# Fitting a nanobody to the surface of a glyoxalase

The surface this nanobody covers is a stretch of β-strands and neighbouring loops on a glyoxalase from Pseudomonadota. The strands present aromatic and aliphatic side chains interspersed with charged ones, while the loops are rich in small residues.

The target sequence, which may be one domain of the protein: MEQNIRHAANWFEIPVQDLPRAQRFYETLLGHPLRLEQLGAYSLAVFPSDAAGAGGCLLHGGETPAPSTQGTLVYLNAMPSLDTVVARVEAAGGKVSMPRVDLPGDLGCFAHVLDTEGNRIGLHALA

The starting nanobody (VHH): EVQLVESGGGLVQAGGSLRLSCVASGITFGGHPSAWYRQPPGNERDWVATILGSRTEYADSVKGRFTVSRDNAKNTLYLQMNSLEPEDTATYYCWDLKHNIWGQGTLVTVSS

Predicted starting complex, target first:
Amino acid sequence: MEQNIRHAANWFEIPVQDLPRAQRFYETLLGHPLRLEQLGAYSLAVFPSDAAGAGGCLLHGGETPAPSTQGTLVYLNAMPSLDTVVARVEAAGGKVSMPRVDLPGDLGCFAHVLDTEGNRIGLHALA
Amino acid sequence: EVQLVESGGGLVQAGGSLRLSCVASGITFGGHPSAWYRQPPGNERDWVATILGSRTEYADSVKGRFTVSRDNAKNTLYLQMNSLEPEDTATYYCWDLKHNIWGQGTLVTVSS
Repeated sequence: MEQNIRHAANWFEIPVQDLPRAQRFYETLLGHPLRLEQLGAYSLAVFPSDAAGAGGCLLHGGETPAPSTQGTLVYLNAMPSLDTVVARVEAAGGKVSMPRVDLPGDLGCFAHVLDTEGNRIGLHALA
Repeated sequence: EVQLVESGGGLVQAGGSLRLSCVASGITFGGHPSAWYRQPPGNERDWVATILGSRTEYADSVKGRFTVSRDNAKNTLYLQMNSLEPEDTATYYCWDLKHNIWGQGTLVTVSS
């Protein structure tokens, strides 16, 4: 095969209305910094990822869609502990909209949250 | 090893055209944002064009003359430059936003 399918997604974008506010929320929530970039009319805060993994950003400006609870649900990496991340949600300015759900086997657990912008975001960890 | 390699630069007369290529290895351009920048001699690196999903954006100085595109099968980012002016003289760099990496650059010289 000349190309391999390594991941179902190559990139995700979370629309935000206030990039500094959203950056603070996700940095507080996930415990690591996001990298700020400016690309023409778009301002981005980029989530860290390794070279082979899928990546994504918070996106503001240009023709960015409005934040919403509708549409695609992105599950962000909450390793090593879902409970630790979920415990930070309200202090960071968000809301837990679906508390921890355990998955069968060794598939881990997830939760849903509302961010400061009005998006619904999934969180997943193996523990 | 993650690498971006630009090519296609050279000497061209004003009014002419060039197509720059940027081939990625160790990463895939895919759908995530990529951009072209340029550094005129003795000046700062300036943003030229961005491809962001299906959207493209251009600096005012090149809008209508330059077109950015991507060929995912060849893992290559392109910059088509038409109606070149002496002010377009610069070293052109491609940049991958996700990995925050730059190529070595390719020199474009536009003579009057």

Residues are numbered sequentially along each chain, rather than by an antibody scheme. All structures and effects on binding are computed predictions, not measurements. Each candidate is made from the best design so far, the incumbent, and compared with it.

## 1. P33A

Binder P33, in CDR1, rests against target W11. The P33A variant is predicted to bind neither better nor worse than the incumbent, so proline stays.

Alanine loses the W11 contact and only grazes target L39. The packing supplied by the proline ring seems to add little in this design.

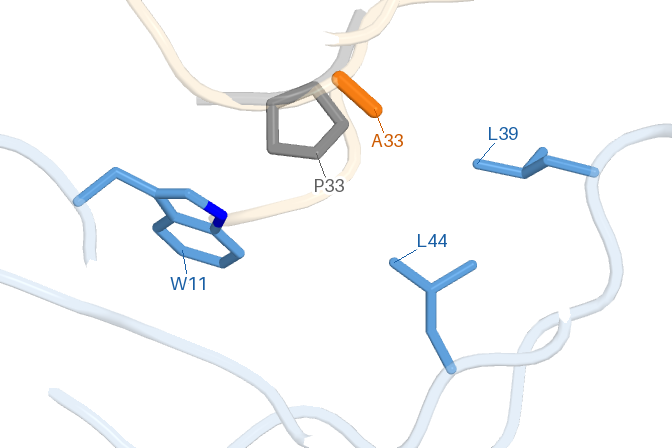
P33A beside target W11, L39 and L44, with the old side chain gray, the new one orange and target residues blue. In every panel, a dashed line is a polar contact in that particular model; the discussion ignores those that don't recur across predictions.

## 2. L97F

Binder L97, in CDR3, nestles among target W11, E37, L39 and V46, and its backbone hydrogen-bonds to target R35. The computed binding call for L97F is a large loss, and leucine is retained.

The variant cannot be placed reliably on the target, so its contacts are unknown. Phenylalanine is hydrophobic like leucine, but its larger, rigid ring may not fit among these neighbours.

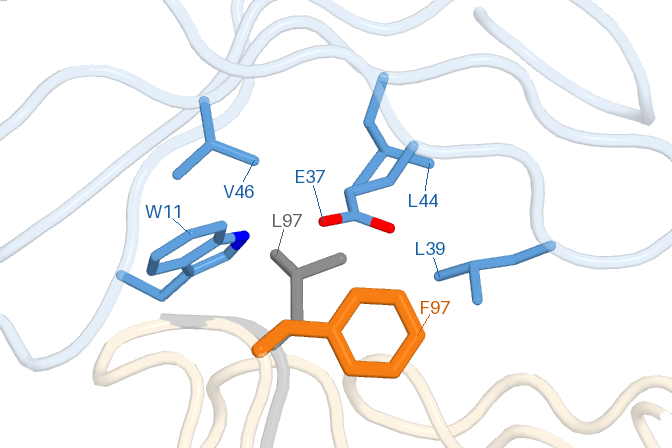
L97F among target W11, E37, L39, L44 and V46.

## 3. K98Q

In CDR3, binder K98 lies against target W11 and G55. It hydrogen-bonds to the backbone of target G53 and, through its own backbone, to target R35. With K98Q, predicted binding is about flat, and the incumbent stands.

Glutamine preserves the packing and the G53 bond, and trades the R35 bond for one to target S49. A long, neutral polar side chain can apparently stand in for the charged one.

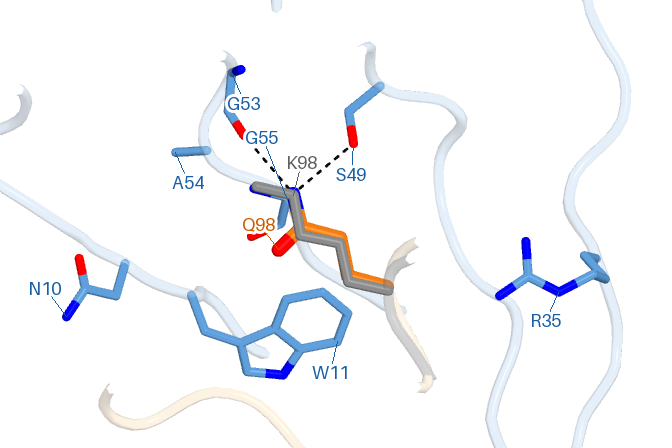
K98Q with target W11, R35, S49, G53 and G55.

## 4. R55N

Binder R55, in CDR2, forms a salt bridge with target E13 and leans on target Y42. R55N is expected to make the nanobody a much weaker binder, so arginine remains.

No dependable model of the complex emerges. Asparagine has neither the charge nor the reach of arginine, and the likely cost is the salt bridge, perhaps along with the packing against tyrosine.

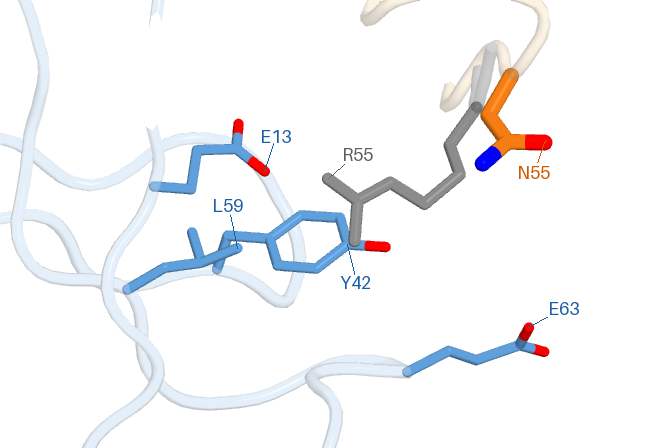
R55N with target E13, Y42, L59 and E63.

## 5. H99Q

Binder H99, in CDR3, touches A51 in a target loop. Predicted affinity for the H99Q variant goes up, and it becomes the incumbent.

Glutamine keeps that contact and adds hydrogen bonds to the backbone of target S49 and D50. Its flexible side chain ends in an amide that can both donate and accept hydrogen bonds, which probably suits the loop's exposed peptide groups.

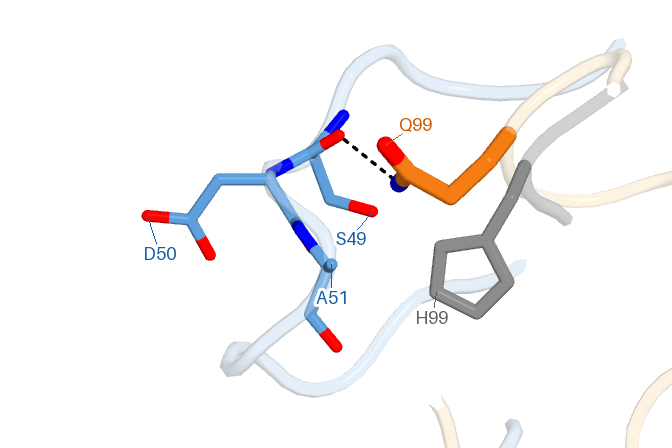
H99Q beside target S49, D50 and A51.

## 6. G30T

Binder G30, in CDR1, only brushes target N10. The G30T variant is expected to keep roughly the incumbent's affinity and is not carried forward.

Threonine makes the same marginal contact. The position seems too peripheral for a small added side chain to matter.

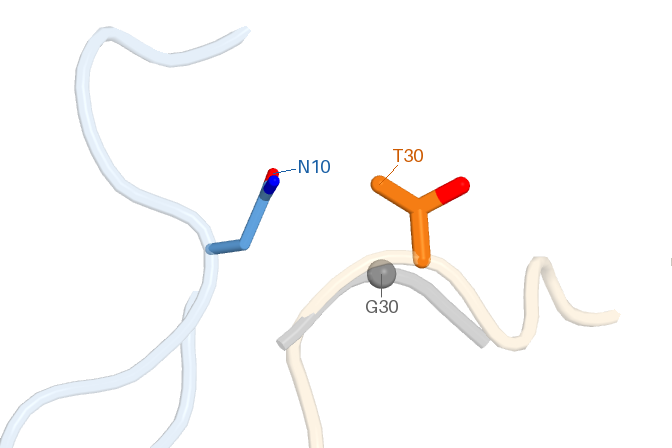
G30T near target N10.

## 7. H32M

Binder H32, also in CDR1, sits against target W11. In the prediction, H32M looks like neither a better nor a worse binder, so histidine stays.

Methionine contacts both target N10 and W11. Elsewhere, the backbone of binder G30 gains a hydrogen bond to N10, and binder K98 settles against target G55. These additions bring no evident benefit, a reminder that more contacts need not make a better design.

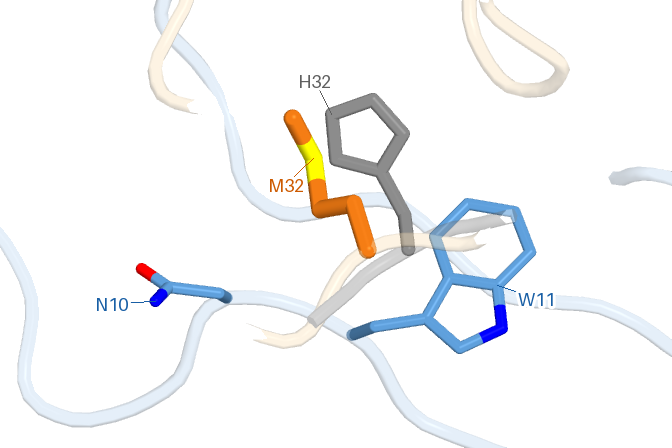
H32M beside target N10 and W11.

## 8. W95N

Binder W95, in CDR3, lies across target E37 and L39. The computed call for W95N is essentially no change in binding, and the incumbent is kept.

Asparagine makes no persistent target contact. Binder L97 also loses its packing with target W11 and V46, while binder K98 gains contact with target G55. The large indole ring appears dispensable, although the contacts do not explain why these losses cost so little.

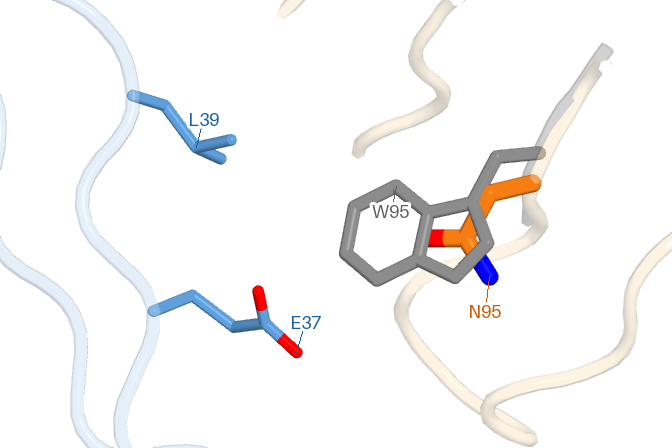
W95N with target E37 and L39.

## 9. L97F and K98Y

This candidate makes two adjacent CDR3 residues aromatic. Binder L97 contacts target W11, E37, L39 and V46, with a backbone hydrogen bond to R35. In the incumbent, binder K98 touches target W11 and bonds to the backbone of target A51 and G53. With L97F and K98Y, predicted binding is sharply down, and neither edit is kept.

The bound arrangement is too uncertain to assign contacts. Because L97F alone produces a large loss, crowding at position 97 could account for this one too. The effect of tyrosine cannot be separated out.

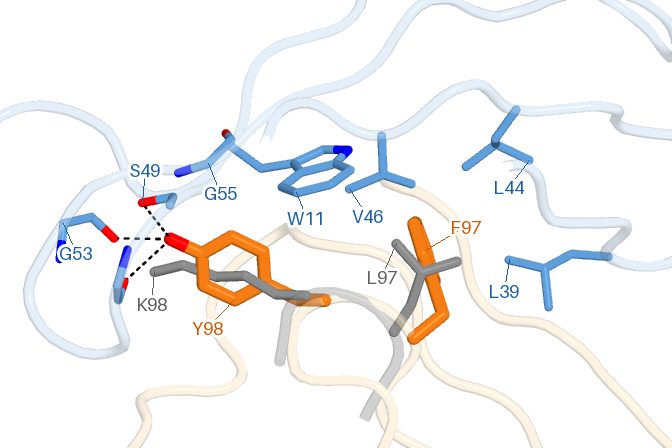
L97F and K98Y with target W11, L39, V46, S49, D50 and G53.

## 10. N100Q

Binder N100, in CDR3, rests on target R35. N100Q is predicted to leave the nanobody far less able to bind, so asparagine is retained.

This variant also lacks a reliable position on the target. The edit preserves the amide and adds just one methylene group, suggesting that local geometry matters here. Even a conservative substitution can be disruptive.

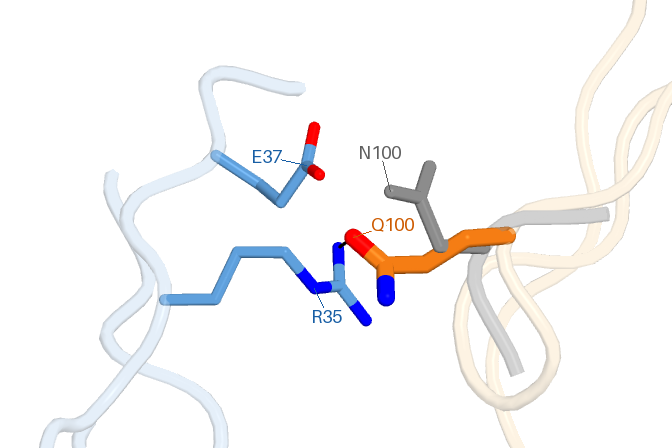
N100Q near target R35 and E37.

## 11. G30W

G30W puts the largest side chain where the binder's CDR1 glycine skims target N10. Predicted affinity stays about the same, and glycine remains.

Tryptophan, too, scarcely reaches N10. Together with G30T, this suggests a position with room to spare and little to grip.

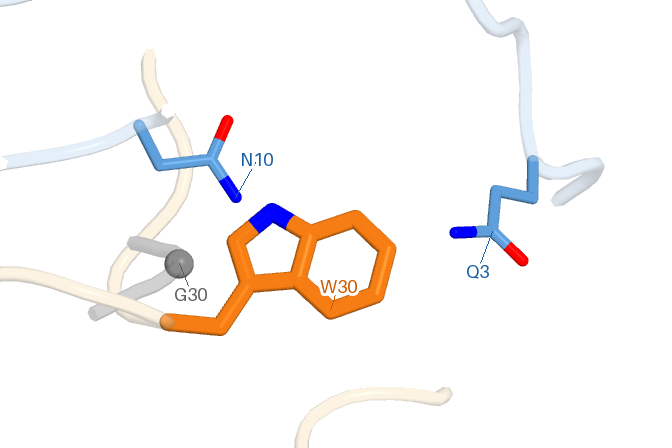
G30W near target Q3 and N10.

## 12. E57D

Binder E57, in CDR2, lies against target Y42. The E57D variant is expected to gain affinity, and it becomes the incumbent, carrying H99Q with it.

Aspartate gives up the Y42 packing and hydrogen-bonds to the backbone of target A41. Since the charge is unchanged, the likely advantage is length: the shorter side chain may place its carboxylate where a backbone NH can meet it.

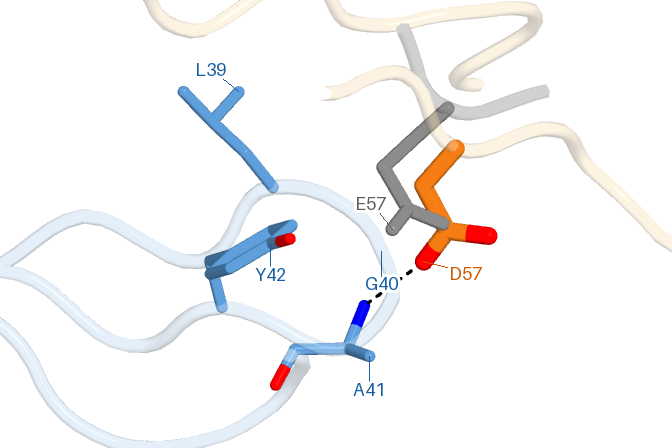
E57D with target L39, G40, A41 and Y42.

## 13. W95F and N100G

In the binder's CDR3, W95 contacts target E37 and L39, and N100 contacts target R35. With W95F and N100G together, the modelled variant looks like a worse binder than the incumbent and is set aside.

Phenylalanine keeps only the E37 contact, and glycine hardly meets R35. Binder Y37 gains packing with target L39 and a hydrogen bond to the backbone of target Q38. However, binder T50, L52 and D57 lose their respective contacts with target L39, Y42 and A41. The paired CDR3 edits may therefore shift the nanobody enough to loosen CDR2.

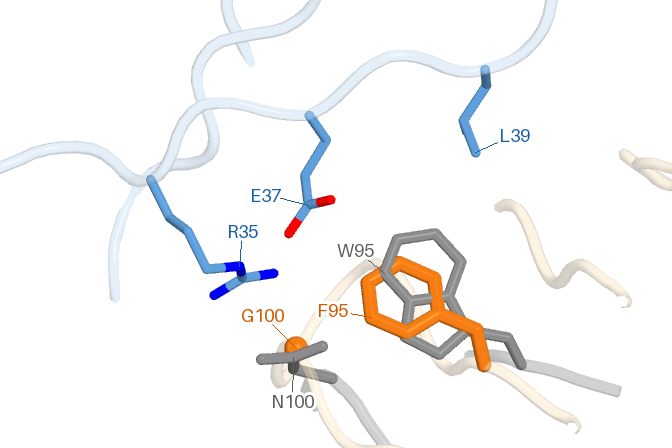
W95F and N100G with target R35, E37 and L39.

## 14. N100G

Here N100G is made alone, removing the binder side chain that rests on target R35. The computed binding call is a large loss, and the incumbent stands.

Glycine again makes only glancing contact with R35. Binder W47, L52 and D57 lose their respective contacts with target L39, Y42 and A41. In this background, asparagine may steady CDR3 and thereby the seating of the whole nanobody. The comparison points to N100G as the source of the previous candidate's loss, which W95F may have softened.

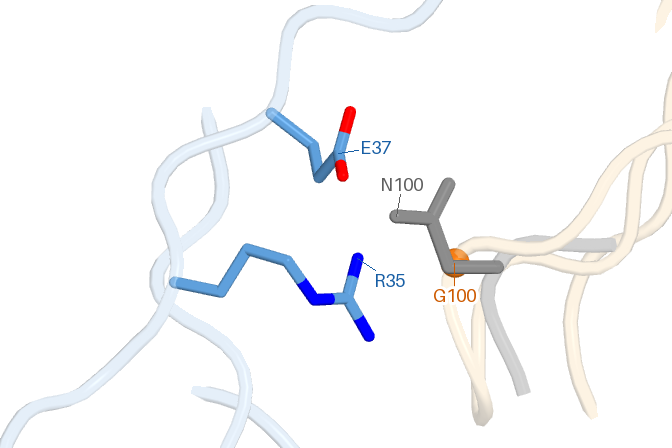
N100G near target R35 and E37.

## 15. W95F and L97V

Both edits shrink hydrophobic residues in the binder's CDR3. In the incumbent, W95 touches target E37 and L39, while L97 touches target W11, E37 and V46 and bonds through its backbone to R35. With W95F and L97V, predicted binding is up, and both join H99Q and E57D in the incumbent.

Binder F95 retains contact with target E37. Binder V97 keeps the backbone bond but now packs against target L39, and binder P33 gains contact with target L44. The smaller pair may let the nanobody settle more comfortably onto the strands. Neither edit is tested alone on the incumbent, so the credit belongs to the pair.

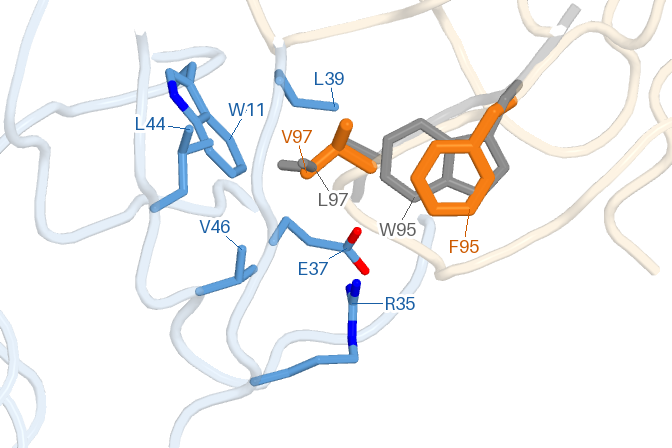
W95F and L97V among target W11, R35, E37, L39, L44 and V46.

## 16. N100G

Binder N100 still rests on target R35, but N100G is now made alongside F95 and V97. The variant is expected to keep about the incumbent's affinity, and the edit is not adopted.

Glycine once more only grazes R35, yet this time no contacts are lost elsewhere. Perhaps the F95 and V97 pair makes the nanobody's placement less dependent on asparagine. The same edit can be costly in one background and neutral in another.

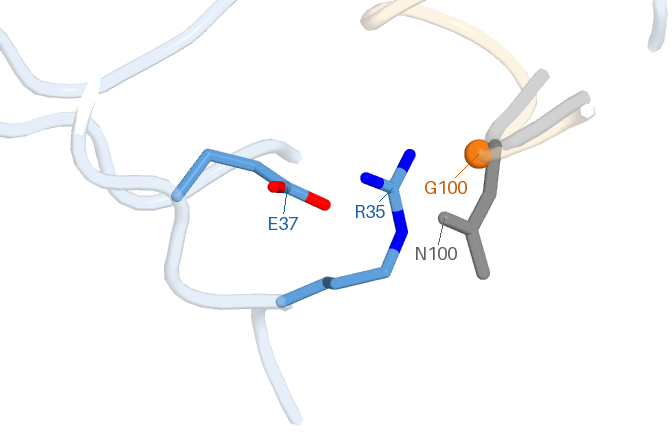
N100G beside target R35 and E37.

## The resulting design

The best design carries E57D, W95F, L97V and H99Q. It is predicted to bind far better than the starting nanobody, although confidence in its modelled interface is moderate.

Its sequence is: EVQLVESGGGLVQAGGSLRLSCVASGITFGGHPSAWYRQPPGNERDWVATILGSRTDYADSVKGRFTVSRDNAKNTLYLQMNSLEPEDTATYYCFDVKQNIWGQGTLVTVSS

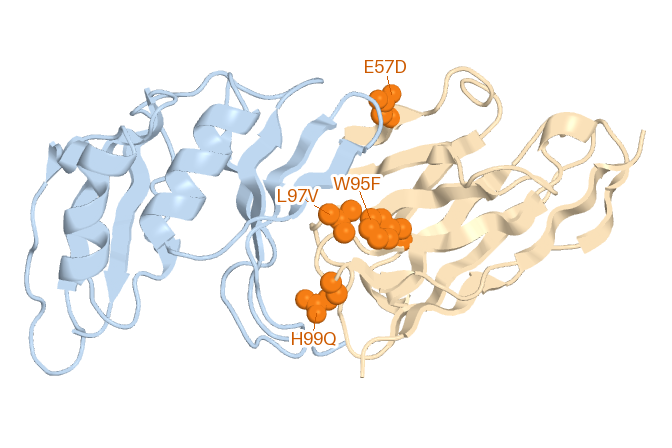
The final complex, with the target pale blue, the binder pale orange and side chains that differ from the start shown as orange spheres.

## What this target wants from a binder

The predictions favor hydrophobic packing across the strands, supported by polar contacts. Binder H32, P33 and K98 cover target W11; binder W47, T50 and V97 meet target L39; and binder L52 lies against target Y42, L44 and L59. Of these, W47, T50 and L52 are never edited, so their preferences are untested. Within CDR3, the favored pairing is phenylalanine at 95 with a compact valine at 97, while the backbone at 97 and 98 hydrogen-bonds to target R35.

The favored polar side chains have the reach to meet particular partners: arginine at binder position 55 for target E13, aspartate at 57 for the backbone of target A41, and glutamine at 99 for the target backbone around S49. Lysine and glutamine fare alike at binder position 98, and the edits tried at 30, 32 and 33 make little difference.

The predictions argue against a bulky phenylalanine at binder position 97, a short, neutral asparagine at 55, and glutamine at 100. Asparagine is the safest choice at 100, where glycine is tolerated only with both F95 and V97 in place.